# Substitutions in a minibinder against a Flaviflexus MGMT family protein

The target was an MGMT family protein from Flaviflexus. Its binding site combined helical surfaces and adjoining loops, presenting hydroxyl groups, exposed backbone and several arginines.

Target sequence: MDNDNTRPPLGGVYDLGFATLSVFVDAGGSVIASSFKSLDEIAAGRPYTRGDLPEHVAQALDAWREGYFEPLMEVPVRITGTPRLMQMRSALRSVPAGEVITYSDLAERAGLPGLSRLAGRACSENPCLLFVPCHRVVAASNVGPPVIAGSYAGTGEVKQLLLEHEGVAVRSGPAPRDDASGF

Starting minibinder (63 residues): NSYPDWIGEYAKDLEKYNPKFYELIKKSGGISYEEFAEIMKEIEKDDEDDDEDDFRLLYNFLQ

A model of the two together, with the target as the first chain:
Amino acid sequence: MDNDNTRPPLGGVYDLGFATLSVFVDAGGSVIASSFKSLDEIAAGRPYTRGDLPEHVAQALDAWREGYFEPLMEVPVRITGTPRLMQMRSALRSVPAGEVITYSDLAERAGLPGLSRLAGRACSENPCLLFVPCHRVVAASNVGPPVIAGSYAGTGEVKQLLLEHEGVAVRSGPAPRDDASGF
Amino acid sequence: NSYPDWIGEYAKDLEKYNPKFYELIKKSGGISYEEFAEIMKEIEKDDEDDDEDDFRLLYNFLQ
């Protein structure tokens, strides 16, 4: 979790119903981290203020839960990484809900054709789950229909449920493996 | 051996964008890992330190 000013970030949680999303927001209102781990796990000993999420964040998440997915992509997010990782993560923000793409597709949309490994890293090391929608990327063998969700850092049920909420037909696959990706 | 989800696409993209190198890897007696990794570093210029692990996985996947 990166913090770009002298004030500790605000950390809050949001109940999606099937999972609880932890979200960190900087003083400027940008999301700087989010995942399905606890606030303390994400913070890893760094200081933060625990409180309610800012209204612009909470309202966008409310909209997402109600089936209006575009407001979430309008929430400011601190896109980080090397220049190419930032390109991949910016391109992810343009993949609409209900669409599923491959790692090669993501690389191509980012203007980095052939860099599917780096697209994989952009997803597996994603610091801002849901706001940077890496759950919409699957291996080419899993595209479907129906989609097989595959790995999502030991939370394979969450990826399937996110995709199903977004209107994607998803099939249960083998139990997801725990790995170093963004969970 | 488990492979990351994207390994198959990585192999196909290597074939698509670097076909002569791909053919060299696939030939019997192809290239050593050291030669493979040197060429991959040129292809992947902006990558992080742990691309060596990914290069080893890809090399093994293509064998």

All structures and outcomes described here were computational predictions, and none was measured experimentally.

Initially, binder helix 1 lay against target T102–S104, P113–G120 and A140, while acidic residues in binder helices 3 and 4 faced target R117 and R121. Each step modified the best design so far, termed the parent.

## 1. D13Y

Following D13Y, the complex showed severely impaired predicted binding. In helix 1 of the parent, D13 hydrogen-bonded to target S104 and S116 and rested against G114. The variant could not be placed reliably on the target. Tyrosine probably could not replace a compact carboxylate as a partner for these serines, and D13 was retained.

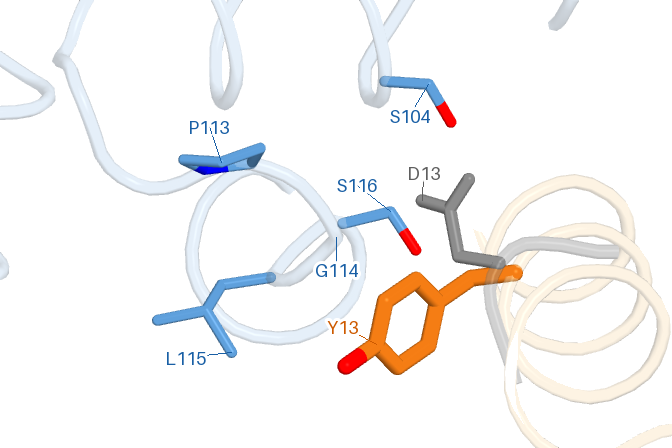
Binder D13Y near target S104, G114 and S116, with the old side chain in gray, the new one in orange and target residues in blue. Dashes in these pictures mark polar contacts in a single prediction; the text follows the consensus of the predictions, so the two can differ.

## 2. E9D

Against the parent, E9D was predicted to give a better binder. In helix 1, E9 had hydrogen-bonded to target T102 and S104 and to the backbone of Y103, S104 and A140. The shorter aspartate kept the packing against target Y103 and the bonds to the S104 and A140 backbone, while its own backbone bonded to target S116.

The pose shifted, with binder E48 gaining a hydrogen bond to target T82 and binder D50 losing its salt bridge to target R121. The benefit may have arisen from this repositioning rather than from local bonding. E9D was carried forward.

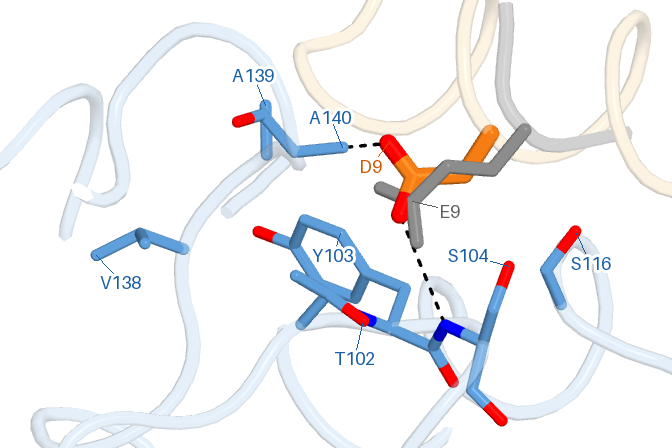
Binder E9D with target T102, Y103, S104, S116 and A140.

## 3. E48V

With the parent as the baseline, E48V left predicted affinity about the same. Binder loop residue E48 had hydrogen-bonded to target T82 and touched L118, whereas valine made no persistent contact. Binder D9 also lost its bond to the target S104 backbone. These interactions appeared dispensable here, but the substitution offered no gain and was not kept.

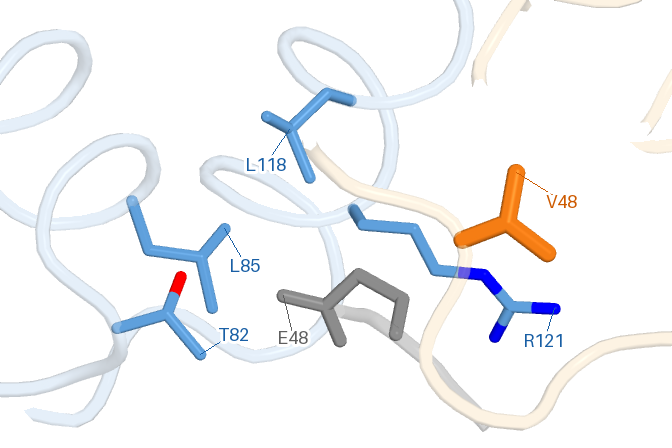
Binder E48V with target T82, L85, L118 and R121.

## 4. D13Q

Versus the parent, D13Q was predicted to bind far worse. No dependable binding arrangement emerged. Glutamine can form hydrogen bonds but is longer than aspartate and neutral, suggesting that polarity alone did not satisfy target S104 and S116. The parent was retained.

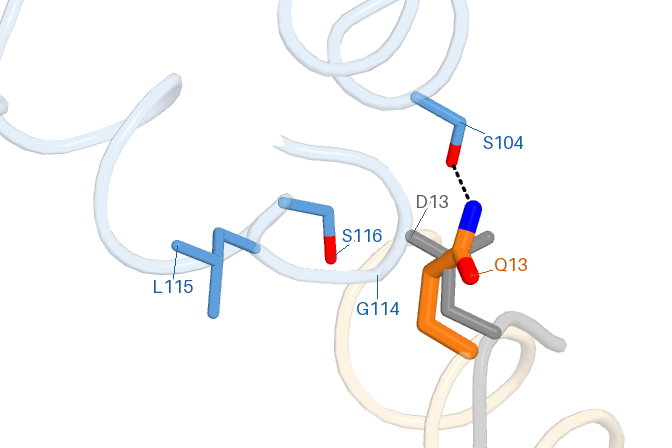
Binder D13Q with target S104, G114, L115 and S116.

## 5. D13A

Following D13A, the modelled complex showed impaired binding. Alanine still lay against target G114 but could not reproduce the side-chain bonds to S104 and S116. The backbones of binder D9 and Y10 also lost their bonds to target S116, although D9 gained one to target S104. The aspartate thus seemed to help seat the neighbouring helical turn. D13A was discarded.

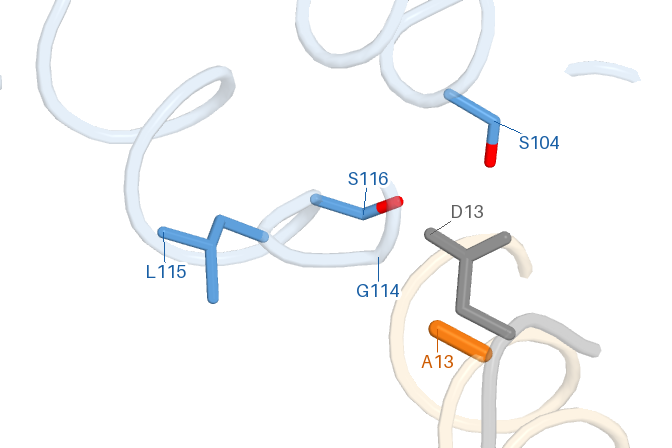
Binder D13A with target S104, G114, L115 and S116.

## 6. Y10S and D13W

Against the parent, Y10S with D13W was predicted to give a poorer binder. In helix 1, Y10 had packed against target R117 and bonded through its backbone to S116; serine only grazed them. Tryptophan lay against target P113 and G114 but lacked the aspartate's bonds to the serines. Among other changes, binder D9 gained a bond to target T102, and binder Y17 lost contact with target G114.

Neither substitution was tested alone, and neither was kept. Because a tryptophan variant could still be placed on the target, bulk alone seemed an insufficient explanation for the losses at position 13.

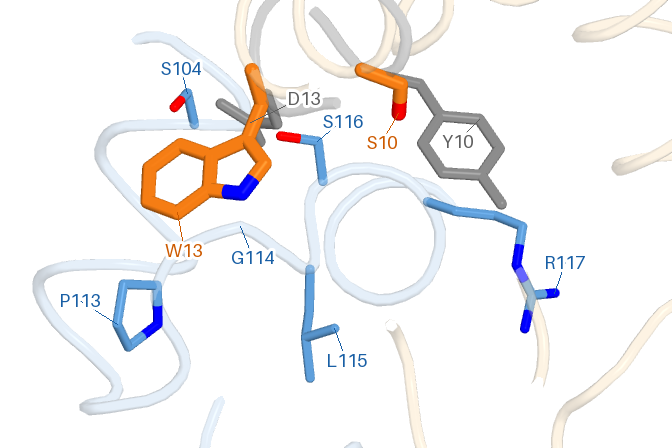
Binder Y10S and D13W with target S104, P113, G114, S116 and R117.

## 7. D13Y

With the parent, now carrying D9, as the baseline, D13Y sharply lowered predicted affinity. As in step 1, replacing the partner of target S104 and S116 left no reliable model of the complex. Shortening binder residue 9 had evidently not made tyrosine acceptable, and the parent stood.

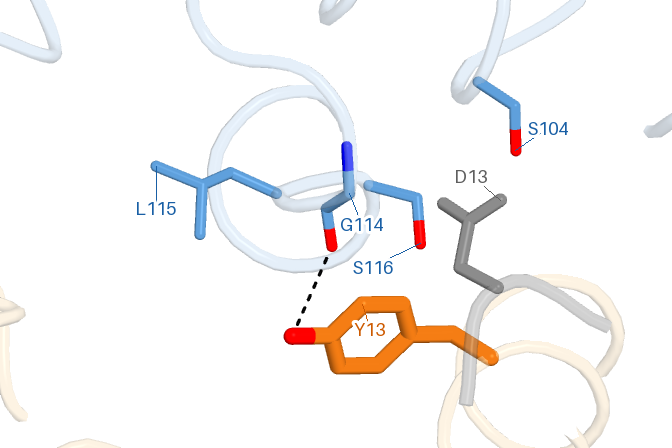
Binder D13Y with target S104, G114, L115 and S116.

## 8. W6F

Versus the parent, W6F was predicted to bind about equally well. In helix 1, W6 covered target Y103, R117 and G120, and phenylalanine preserved these contacts while also reaching R121. Hydrogen bonds from binder D9 to the target S104 backbone and from binder E48 to target T82 were lost. Either aromatic ring apparently suited the surface left open by the target glycine. W6 was retained.

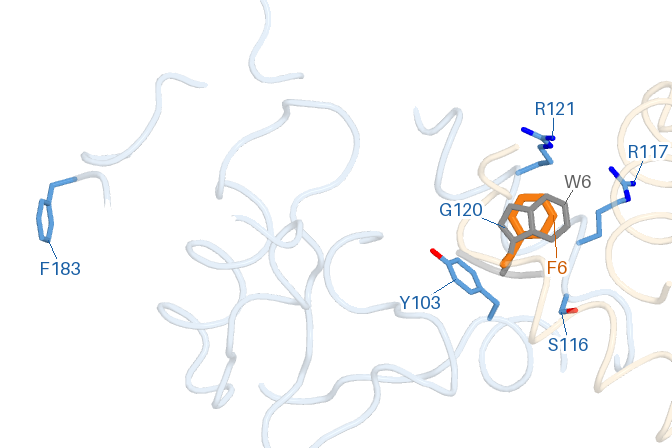
Binder W6F with target Y103, R117, G120 and R121.

## 9. K12R

Following K12R, the complex showed essentially unchanged computed binding. Lysine and arginine at this helix 1 position each only brushed target A140, although binder D9 gained a hydrogen bond to target S104. The result was consistent with a charge-conserving exchange at the edge of the interface. K12 was retained.

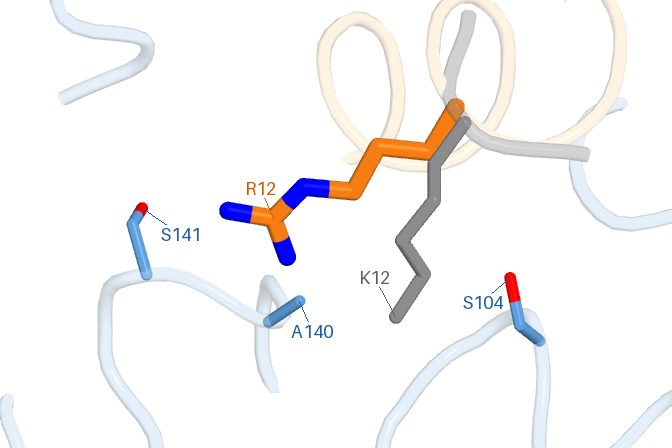
Binder K12R with target S104, A140 and S141.

## 10. D9P

Against the parent, D9P was predicted to give a much poorer binder. D9 had bonded to the backbone of target S104 and A140 and, through its own backbone, to S116; the variant had no trustworthy docked position. Proline lacks both a carboxylate and an amide hydrogen, so it may have removed polar contacts and distorted helix 1. It was discarded.

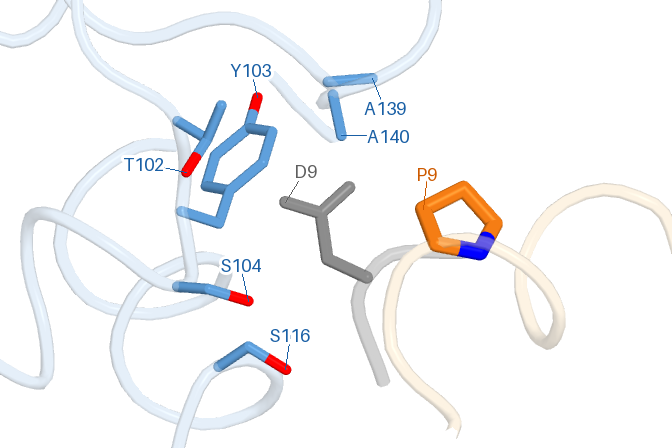
Binder D9P, laid onto the parent's pose, with target Y103, S104, S116 and A140.

## 11. E48Y and D54E

With the parent as the baseline, E48Y with D54E lowered predicted affinity. In the binder loop, tyrosine gave up the contacts of E48 with target T82 and L118 and only skimmed R117. In helix 4, E54 preserved the packing and salt bridge of D54 with target R117.

The pose shifted, bringing binder Y10, A11 and L14 against target F183, and the backbone of binder D9 lost its bond to target S116. The decline could not be assigned to either substitution, although step 3 suggested that losing the E48 contacts was not enough to cause it. Neither was kept.

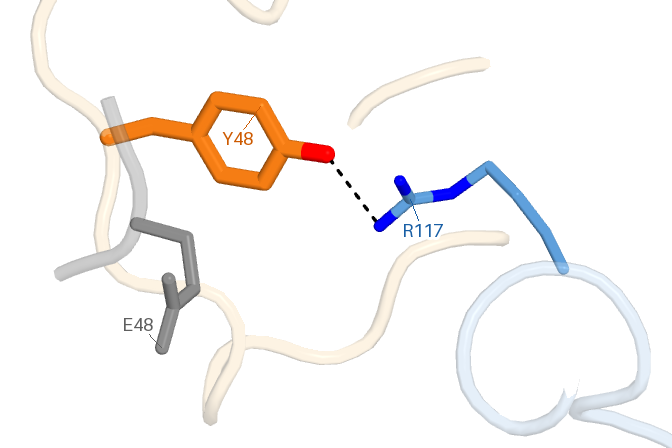
Binder E48Y beside target R117, with the old binder laid onto the new pose.

## 12. D51Q

Versus the parent, D51Q was predicted to bind better. This helix 4 residue made only marginal contact with target R117 before and after, so its own contacts did not explain the gain. Neighbouring binder D50 regained its salt bridge to target R121, while approaching the like-charged target E125. Binder D9 lost its bonds with target S104 and S116, and binder E48 its bond with target T82. Removing a charge from this very acidic stretch may have eased repulsion within the binder. D51Q was carried forward alongside E9D.

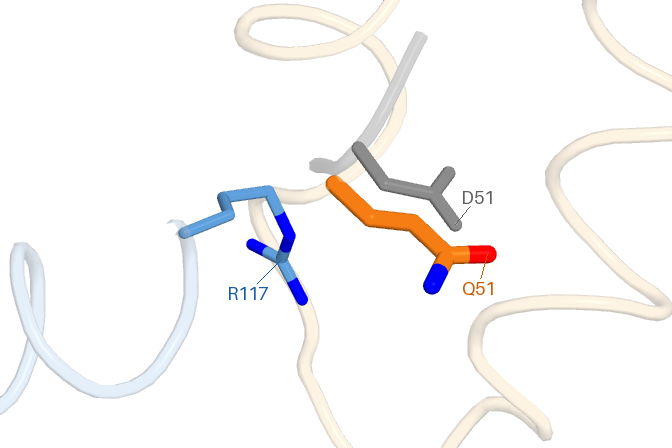
Binder D51Q beside target R117.

## 13. S2K

Following S2K, the modelled complex showed about the same binding. In the binder's N-terminal loop, S2 had lightly touched target D178 and D179. Lysine formed no lasting contact despite its complementary charge, perhaps because both segments lay near flexible chain ends. Binder D9 gained a bond to the target Y103 backbone, but S2K was not kept.

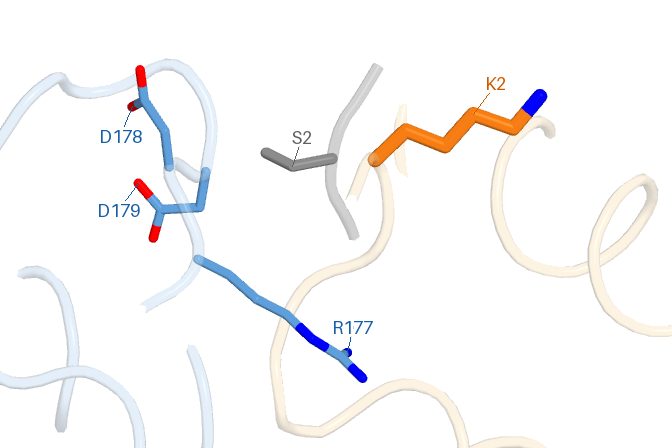
Binder S2K with target R177, D178 and D179.

## 14. D9E and Y10D

Against the parent, D9E with Y10D was predicted to give a better binder. D9 had retained only packing against target Y103 and a bond to the A140 backbone. The restored glutamate, with its longer reach, added bonds to target T102 and the backbone of Y103 and S104. D10 still lay against target R117 and bonded to that residue's backbone, replacing the bond between the Y10 backbone and target S116.

Elsewhere, binder E44 and D46 gained contacts with target L118 and T82, respectively, while binder D5, K16 and K45 lost polar contacts with target S151, E108 and R84. The substitutions' contributions were not separated, and both were carried forward.

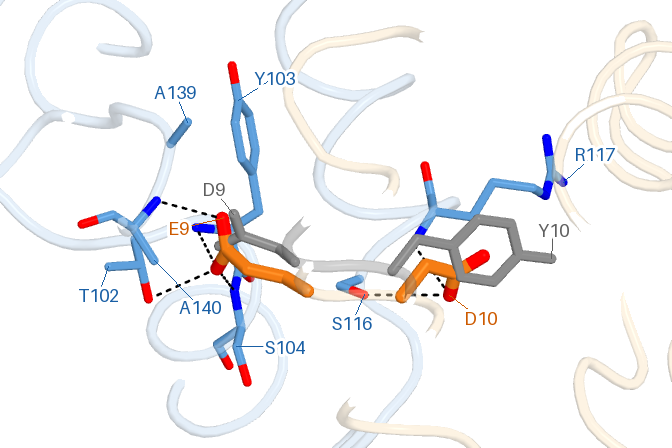
Binder D9E and Y10D with target T102, Y103, S104, S116, R117 and A140.

## 15. D10A

With the parent as the baseline, D10A raised predicted affinity. Alanine gave up the bond to the target R117 backbone and made only glancing contact with S116 and R117. Binder D5 regained its bond to the target S151 backbone, and binder E44 gained packing against target R117 as binder Q51 lost it. Alanine favors helices and avoids the cost of stripping water from a carboxylate, which may have outweighed the lost bond. D10A was kept.

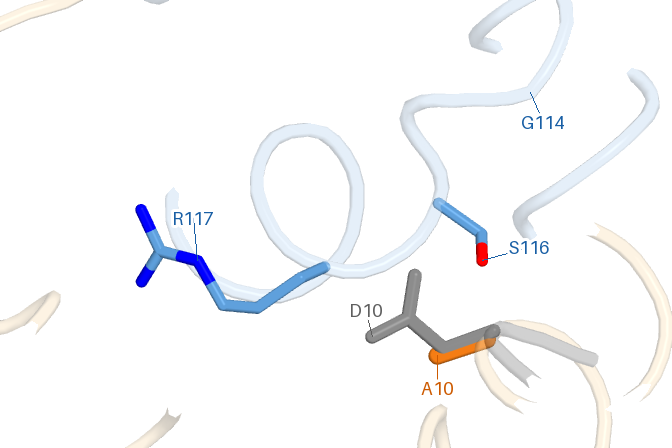
Binder D10A with target G114, S116 and R117.

## Final design and interface preferences

Best design: NSYPDWIGEAAKDLEKYNPKFYELIKKSGGISYEEFAEIMKEIEKDDEDDQEDDFRLLYNFLQ

This design differed from the start only by Y10A and D51Q. It was predicted to bind far better, with a confidently modelled interface.

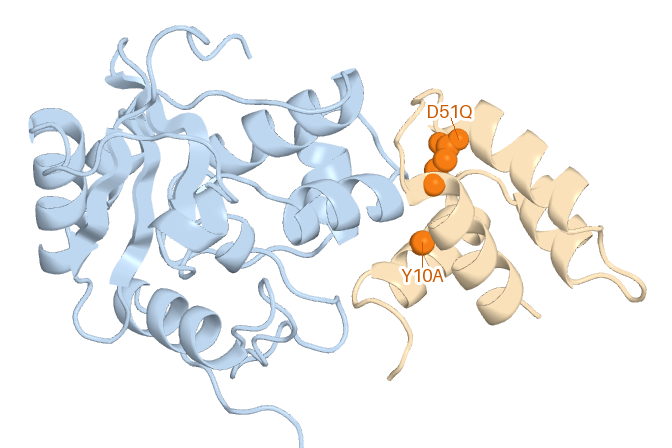
The final complex, with the target in pale blue, the binder in pale orange and the Y10A and D51Q side chains as orange spheres.

The predictions favored carboxylates on binder helix 1 facing the target's hydroxyl groups and exposed backbone. Aspartate at position 13, bonded to target S104 and S116, was the clearest preference, since every variant replacing it fared worse. Position 9 suited glutamate or aspartate, depending on context, beside target T102–S104 and A140; proline was strongly disfavored. Position 6 accepted tryptophan or phenylalanine over target Y103, R117 and G120, and position 10 favored alanine over aspartate. Binder Y17 covered target P113 and G114 but was never varied.

In the rest of the modelled interface, binder E44, E48, D50 and D54 formed salt bridges around target R117 and R121, while binder D46 engaged target T82 and R84. Not every acid was needed: valine was tolerated at position 48, and neutral glutamine was preferred at 51. Substitutions at peripheral positions 2 and 12 brought no gain. Overall, the predictions favored keeping an acidic face toward the target arginines while avoiding replacement of D13, proline at position 9 and the combination of E48Y with D54E.